The binder covered a largely helical face of a Fido domain-containing protein from the Terrabacteria group. Leucine, valine and tryptophan side chains made up the middle of this surface, with aspartates, arginines and a stretch of loop around its edges.

Target sequence: MRYLRLEDLLTLADDLGVPHIRDLGLLDSAAHRPQSSLFGRDAYPSLFEKAAVLLESIVRNHPLVDGNERLGWLSAVVFLGLNAVALDAPDDAAYDLVIGVATGSASGAESARMLEEWSRPSEASRAGR

Starting binder, a 63-residue minibinder: DELEELEKIIKIAAKGVFQALKMEDPSGDMKKKFRKIMKRIFKLLGRPFSEEAVETMMKEFFQ

The predicted pose of the binder on its target:
Amino acid sequence: MRYLRLEDLLTLADDLGVPHIRDLGLLDSAAHRPQSSLFGRDAYPSLFEKAAVLLESIVRNHPLVDGNERLGWLSAVVFLGLNAVALDAPDDAAYDLVIGVATGSASGAESARMLEEWSRPSEASRAGR
Amino acid sequence: DELEELEKIIKIAAKGVFQALKMEDPSGDMKKKFRKIMKRIFKLLGRPFSEEAVETMMKEFFQ
């Protein structure tokens, strides 16, 4: 399991052109949340729960002055890619999820479920199951 | 095999980069940022940067 470090998030933010940090502690927390443990167990056991909490920690807690949605999505993509998962979301759905996370209308569990669905072939065609 | 899987991951990650750049960035130099981020991704995955691969992906996404 490969995780993004604080330095990785800072570098990605700079590459995105949004280098101004509002709260470095919140960004550091976002880097570490996916590997958190609770009572000796992984707090986010699935790869997609880890990606979802990374996304949520950046998008909702606003560690940057600007570009939290951009960094959050990019970080989830890169995190999954480092762990051999191709996150292939439709453009409109990706945007809607990020906005839903930002406003609080999408839960962490909902986010993880959607990220997992977009990492499977033809998952949208199975909705009636 | 391993190389083919890494190329697939990089190509899909490029889609994700393009999606991120479209969020809240109506006026940046998206192509310049895309190239910079892709170079970062190649480095993170331990792959030599391929200018040709990135140019191909840019043509696909920035039509």
């Amino acid at each position: 399991m490969r995780y993004l470090r604080l330095e990785d998030l800072l570098t990605l933010a700079d590459d995105l052109g949004v280098p101004h940090i509002r709260d470095l502690g919140l960004l550091d927390s976002a880097a570490h949340r996916p590997q958190s443990s609770l009572f000796g167990r992984d707090a986010y056991p699935s790869l997609f729960e880890k990606a979802a909490v990374l996304l949520e920690s950046i998008v909702r807690n606003h560690p940057l002055v600007d570009g939290n949605e951009r960094l959050g999505w990019l970080s989830a993509v890169v995190f999954l890619g480092l762990n051999a998962v191709a996150l292939d979301a439709p453009d409109d759905a990706a945007y809607d999820l990020v906005i839903g996370v930002a406003t609080g209308s999408a839960s962490g569990a909902e986010s993880a479920r959607m990220l997992e669905e977009w990492s499977r072939p033809s998952e949208a065609s199975r909705a009636g199951r | 095999d391993e190389l083919e899987e890494l190329e697939k991951i990089i190509k899909i990650a490029a889609k994700g980069v393009f999606q991120a750049l479209k969020m809240e960035d109506p006026s940046g130099d998206m192509k310049k940022k895309f190239r910079k981020i892709m170079k970062r991704i190649f480095k993170l995955l331990g792959r030599p940067f391929s200018e040709e691969a990135v140019e191909t992906m840019m043509k696909e996404f920035f039509q």

All structures and binding outcomes here were computed, and none was measured. Each design was made from the current lead, the best binder up to that point, and compared with it.

## Design 1: L21K/R40A

For L21K/R40A, the model expected binding to fall sharply. The binder's L21, in helix 1, had only grazed target L16, while its R40, in helix 2, had lain against target T11 and formed a salt bridge with D15. Alanine could not keep that bridge, and lysine put a charge near a hydrophobic residue. The variant could not be placed reliably on the target, and either mutation may have been responsible.

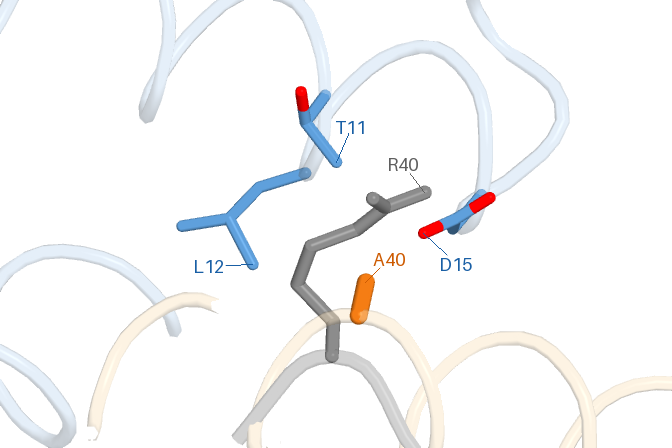
R40A beside target T11, L12 and D15, with the old side chain in gray, the new one in orange and target residues in blue. In every panel, a dashed line is a polar contact in that particular model; the discussion ignores those that don't recur across predictions.

## Design 2: I37M

Our calculations indicated that I37M strongly disfavored complex formation. The binder's I37, in helix 2, had rested against target D15, L16 and L74, and with methionine no dependable complex emerged. Both residues are hydrophobic, so the site probably relied on the compact, branched shape of isoleucine.

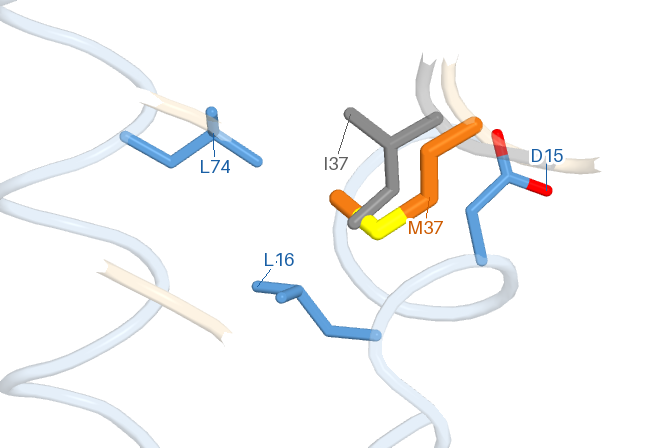
I37M with target D15, L16 and L74.

## Design 3: G16I/K22Y

The predicted call on G16I/K22Y was much reduced binding. In binder helix 1, G16 had just reached target W73 and V77, and K22 had paired with target D91. The model found no convincing arrangement for the variant. Isoleucine may have crowded a close approach that glycine allowed, and tyrosine removed the charge needed for the salt bridge, but these effects were not separated.

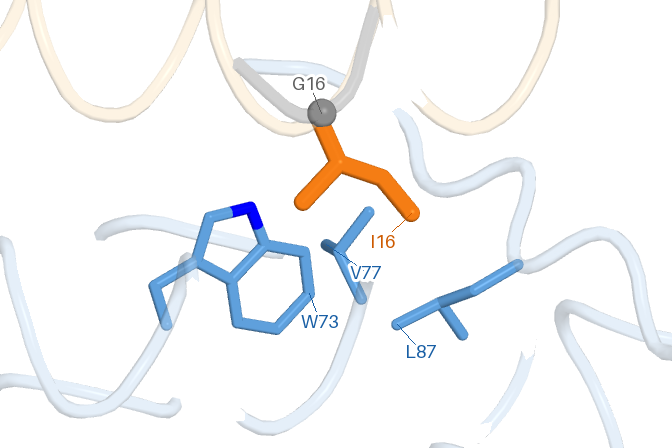
G16I near target W73, V77 and L87, with the variant laid onto the earlier design's pose.

## Design 4: I41R

Applied to the current lead, I41R was predicted to disfavor binding heavily. The binder's I41, in helix 2, had made a hydrophobic contact with target V78, and the arginine variant gave no trustworthy complex. Burying a long, charged side chain on this nonpolar patch was probably too costly.

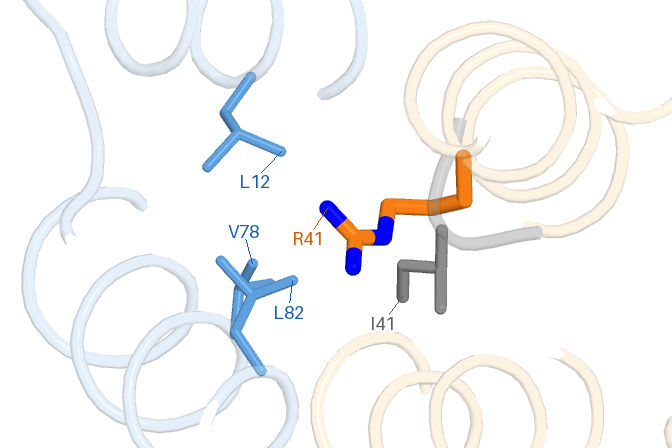
I41R with target L12, V78 and L82.

## Design 5: L44F

Binding was modelled for L44F, and the mutation hurt it. The binder's L44, in helix 2, had made a backbone hydrogen bond to target R2. Phenylalanine instead lay against target D8, V78 and L82, and the bond was gone. Fitting the larger ring may have disturbed the backbone enough to outweigh the added packing.

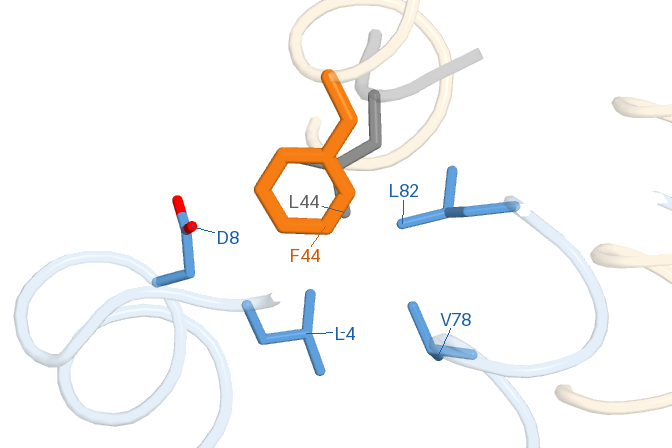
L44F with target L4, D8, V78 and L82.

## Design 6: A20P

The A20P form of the binder was predicted to grip the target far less tightly. A20 had sat against target L74, and with proline the binder's placement became uncertain. Proline lacks the backbone NH that a helix needs for hydrogen bonding, so it likely distorted helix 1 where it crossed the hydrophobic center.

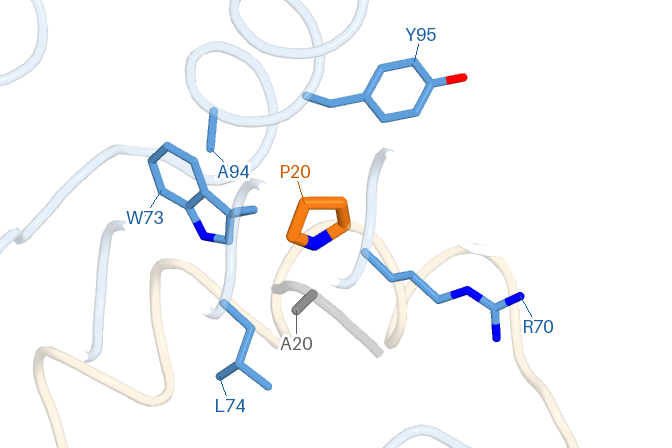
A20P near target R70, W73, L74, A94 and Y95, with the variant laid onto the earlier design's pose.

## Design 7: I12K

For I12K, the model expected binding to rise. The binder's I12, in helix 1, had leaned on the target loop at A86, L87 and D88. Lysine gave up L87, stayed against A86 and D88, and added a salt bridge to D88, while binder K8 gained contact with target A86. This acidic edge plausibly suited lysine, whose carbon chain can pack while its tip pairs with a carboxylate. The design became the current lead.

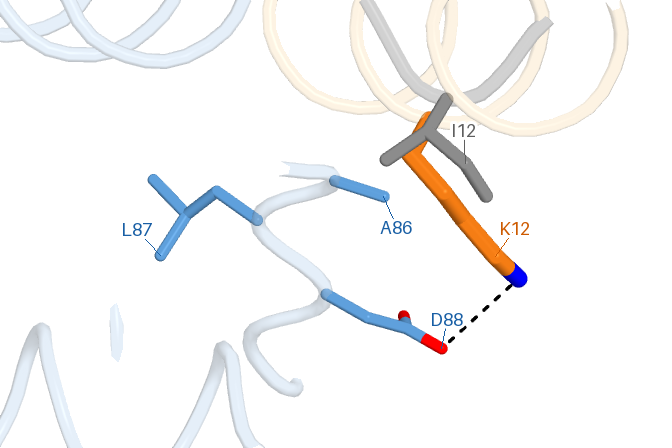
I12K with target A86, L87 and D88.

## Design 8: I9T/K33H

Our calculations indicated that I9T/K33H disfavored complex formation. In binder helix 1, I9 had covered target G81 and A84, but the smaller, polar threonine held no lasting contact. Binder K8 also left target A86.

In binder helix 2, H33 still touched target L16, moved its hydrogen bond from the backbone of L16 to that of D15, and avoided the like-charge approach of K33 to target R70. Lost packing around position 9 seemed the likelier cause, though neither mutation was tried alone.

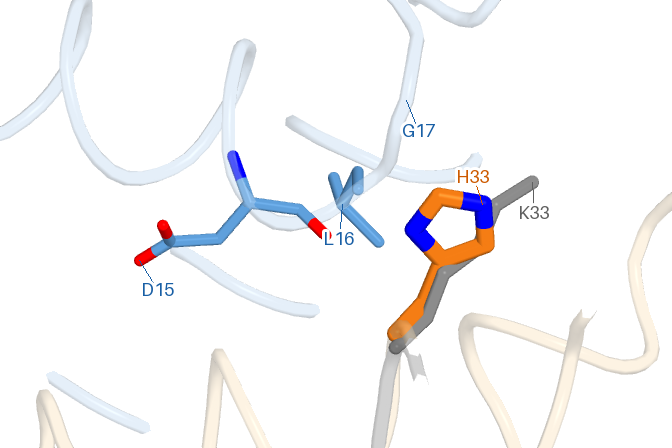
K33H with target D15, L16 and G17.

## Design 9: R40Q/L44E

For R40Q/L44E, the prediction was a large drop in binding. In binder helix 2, Q40 touched target T11 but lost the salt bridge to D15. E44 kept the backbone hydrogen bond to target R2, added a salt bridge to it and contacted L82, but also came close to the negative D8. That repulsion, a carboxylate beside a leucine, or the lost D15 interaction could each have outweighed the new ion pair.

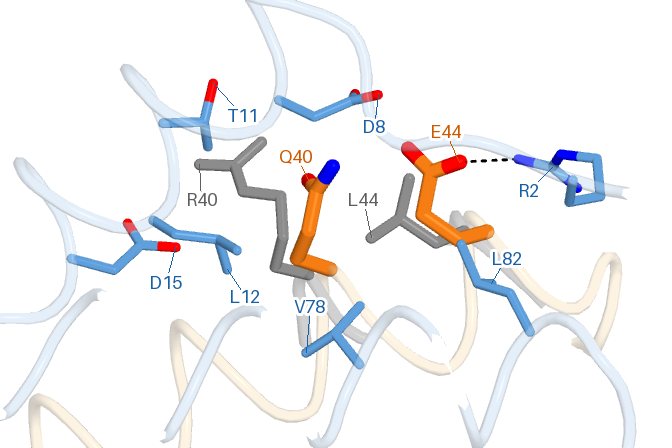
R40Q/L44E with target R2, D8, T11, L12, D15, V78 and L82.

## Design 10: E24I/D25S

Applied to the current lead, E24I/D25S strongly disfavored binding in the model. Both binder loop residues had formed salt bridges with target R70, although E24 also lay near the like-charged target D66 and E69. I24 kept only packing against R70, and S25 made no consistent contact.

The binder also shifted. Its I9 moved from target G81 to L82, K12 lost its packing with D88 and met A84, A13 reached G81, and K8 left A86. Removing both acidic partners of target R70 may have loosened an anchor that set the binder's position.

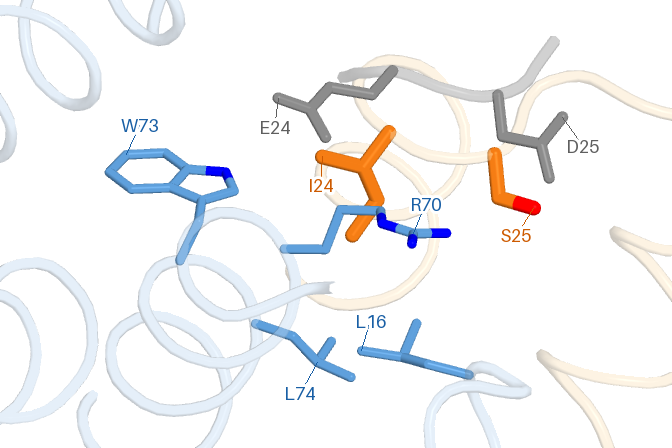
E24I/D25S near target L16, R70, W73 and L74, with the old binder laid onto the new pose.

## Design 11: E5M

E5M neither helped nor hurt computed binding. Position 5, early in binder helix 1, did not regularly engage the target as either glutamate or methionine. Binder Q19 gained packing against target D91, without an evident benefit. The current lead was kept.

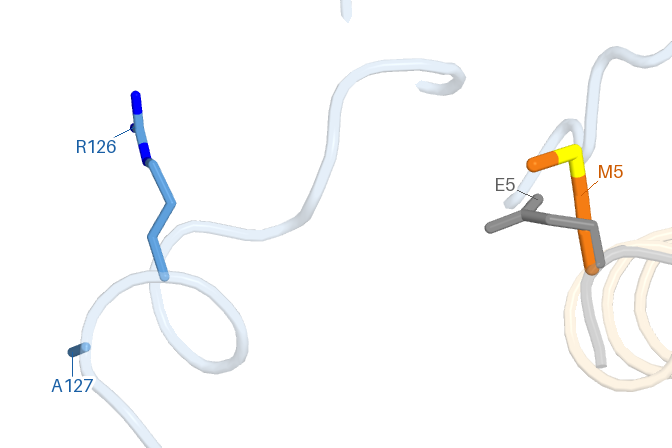
E5M with target R126 and A127.

## Design 12: K33I/L45V

The K33I/L45V form was predicted to grip the target about as tightly as the current lead. In binder helix 2, I33 kept the contact with target L16, losing both the hydrogen bond to its backbone and the repulsion from R70. V45 only brushed target R2 and L82, where leucine had sat firmly against L82. Binder A20 gained contact with target W73. Small gains and losses may have cancelled, and the pair was not carried forward.

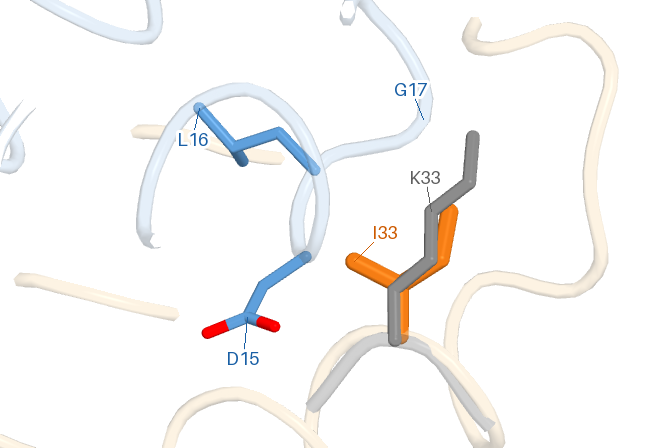
K33I with target D15, L16 and G17.

## Design 13: E5V

For E5V, the model expected binding to hold. Valine, like glutamate and methionine, formed no persistent contact with the target, which suggested that binder position 5 lay outside the working interface. The current lead stayed in place.

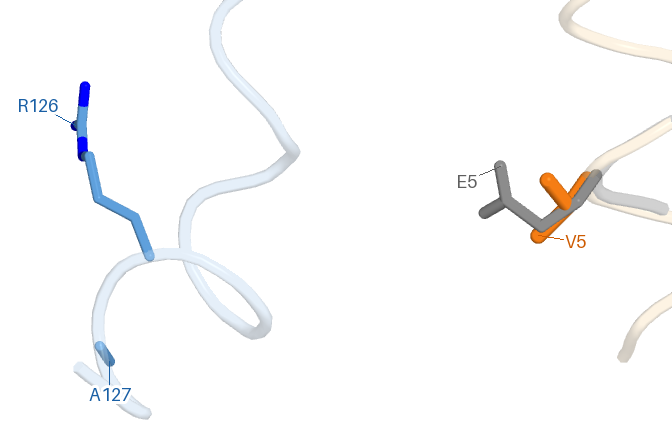
E5V with target R126 and A127.

## Design 14: E24A/R40T

Our calculations indicated that E24A/R40T favored complex formation. In the binder loop, A24 still touched target R70, giving up the salt bridge but also the repulsion from target D66 and E69. Unlike in design 10, binder D25 remained. In helix 2, T40 replaced the salt bridge to target D15 with a hydrogen bond and nestled against T11 and L12. Binder Q19 also gained packing with target D91.

Threonine's hydroxyl and methyl groups may have suited this part-polar, part-hydrophobic spot, and relief of charge repulsion at position 24 may have helped too. The gain could be credited only to the pair, which joined I12K in the current lead.

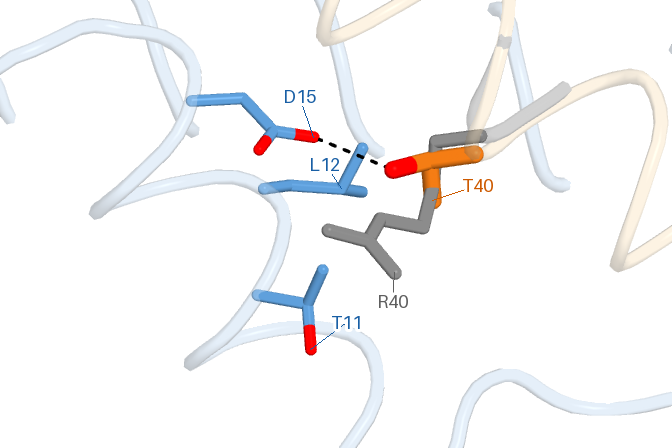
R40T with target T11, L12 and D15.

## Design 15: K15P/K22Y

The predicted call on K15P/K22Y was greatly reduced binding. In binder helix 1, K15 had made a salt bridge with target D88 and a hydrogen bond to the backbone of A89, and K22 had paired with D91. Neither replacement kept a regular contact. Binder K8, I9 and K12 also lost packing with target A86, G81 and D88, respectively, although binder L44 gained D8. Lost charge pairing and a proline-distorted helix were both plausible causes.

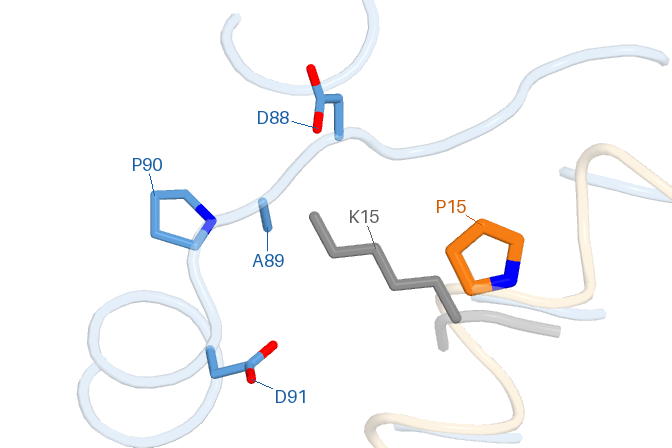
K15P with target D88, A89, P90 and D91.

## Design 16: L21F/L45K

Applied to the current lead, L21F/L45K was computed to weaken binding severely. Binder F21 lay more fully against target L16 than leucine had, and binder K45 kept contact with target L82 while adding a hydrogen bond to the backbone of G81. Around target R70, binder A20 moved in while M23 and K33 moved away, and binder Q19 lost its packing with target D91. These contacts did not readily explain so large a drop, though added bulk at 21 or a charge beside target L82 may have contributed.

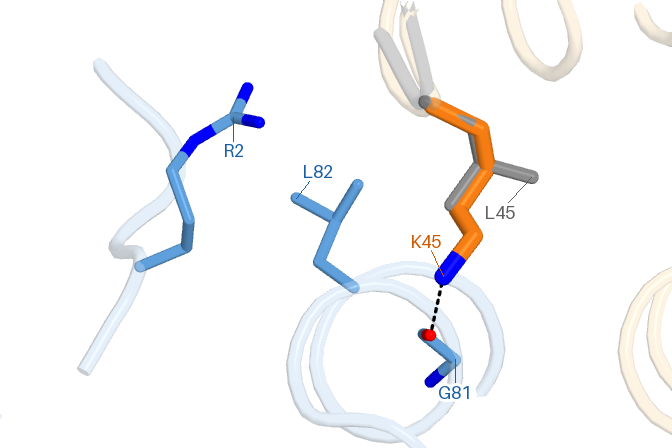
L45K with target R2, G81 and L82.

## Design 17: K12A/A24Y

K12A/A24Y left modelled binding about where it was. Binder A12 kept contact with target A86 but lost both its packing and its salt bridge with D88, while binder Y24 lay against target R70 as alanine had. Either the K12 bridge was dispensable here or tyrosine made up for it. The current lead was retained.

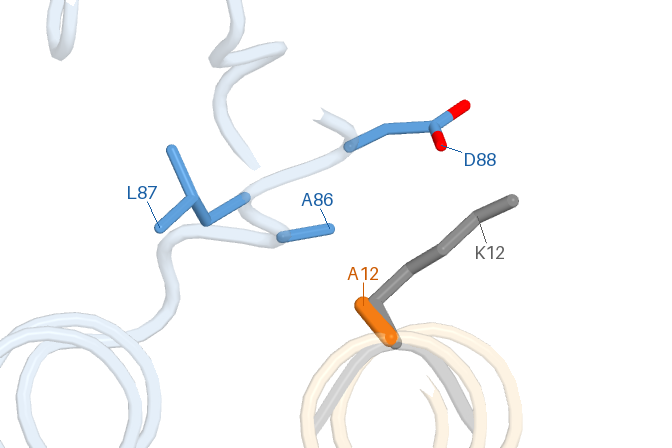
K12A with target A86, L87 and D88.

## The overall lead

The best binder was design 14, carrying I12K/E24A/R40T. Its predicted binding was far better than that of the starting binder, and its interface was modelled with confidence.

Final sequence: DELEELEKIIKKAAKGVFQALKMADPSGDMKKKFRKIMKTIFKLLGRPFSEEAVETMMKEFFQ

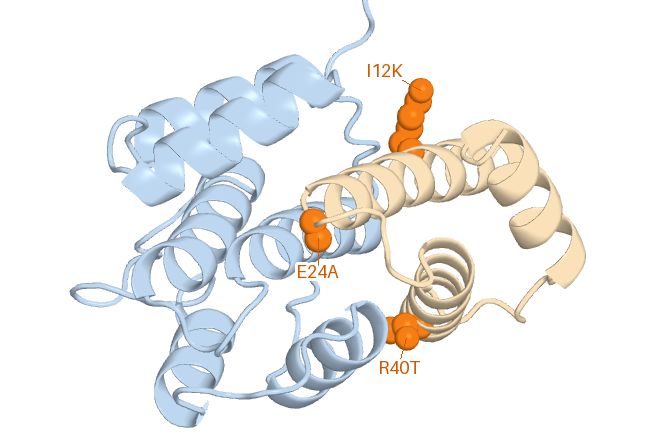
The whole final complex, with the target in pale blue, the binder in pale orange and the side chains that differ from the start as orange spheres.

## What this target wants

The predictions favored a closely fitted hydrophobic center. Binder V17, A20 and I37 met target L74, I41 met V78, and I9 and L45 covered the area around G81, L82 and A84. Small residues at binder positions 16 and 20 probably allowed the close approach. Binder Q19 hydrogen-bonded to target W73, A89 and D91, and M23 lay against R70, W73, Y95 and V98, although neither was mutated.

At the edges, the predictions favored lysines at binder positions 12, 15 and 22, facing target D88 and D91. Only K12 was tested alone, and it could later be replaced when A24Y came with the change. They also favored threonine at 40 together with an uncharged residue at 24, with D25 left in place near target R70, and leucine at 44, whose backbone bonded to target R2. Position 5 tolerated both substitutions tried.

The changes to avoid, on these predictions, were proline within helix 1, a charge at 41, methionine at 37 and phenylalanine at 44. Paired mutations also cast suspicion on bulk at 16, replacing L21, a charge at 44 or 45, and removing both acidic residues at 24 and 25.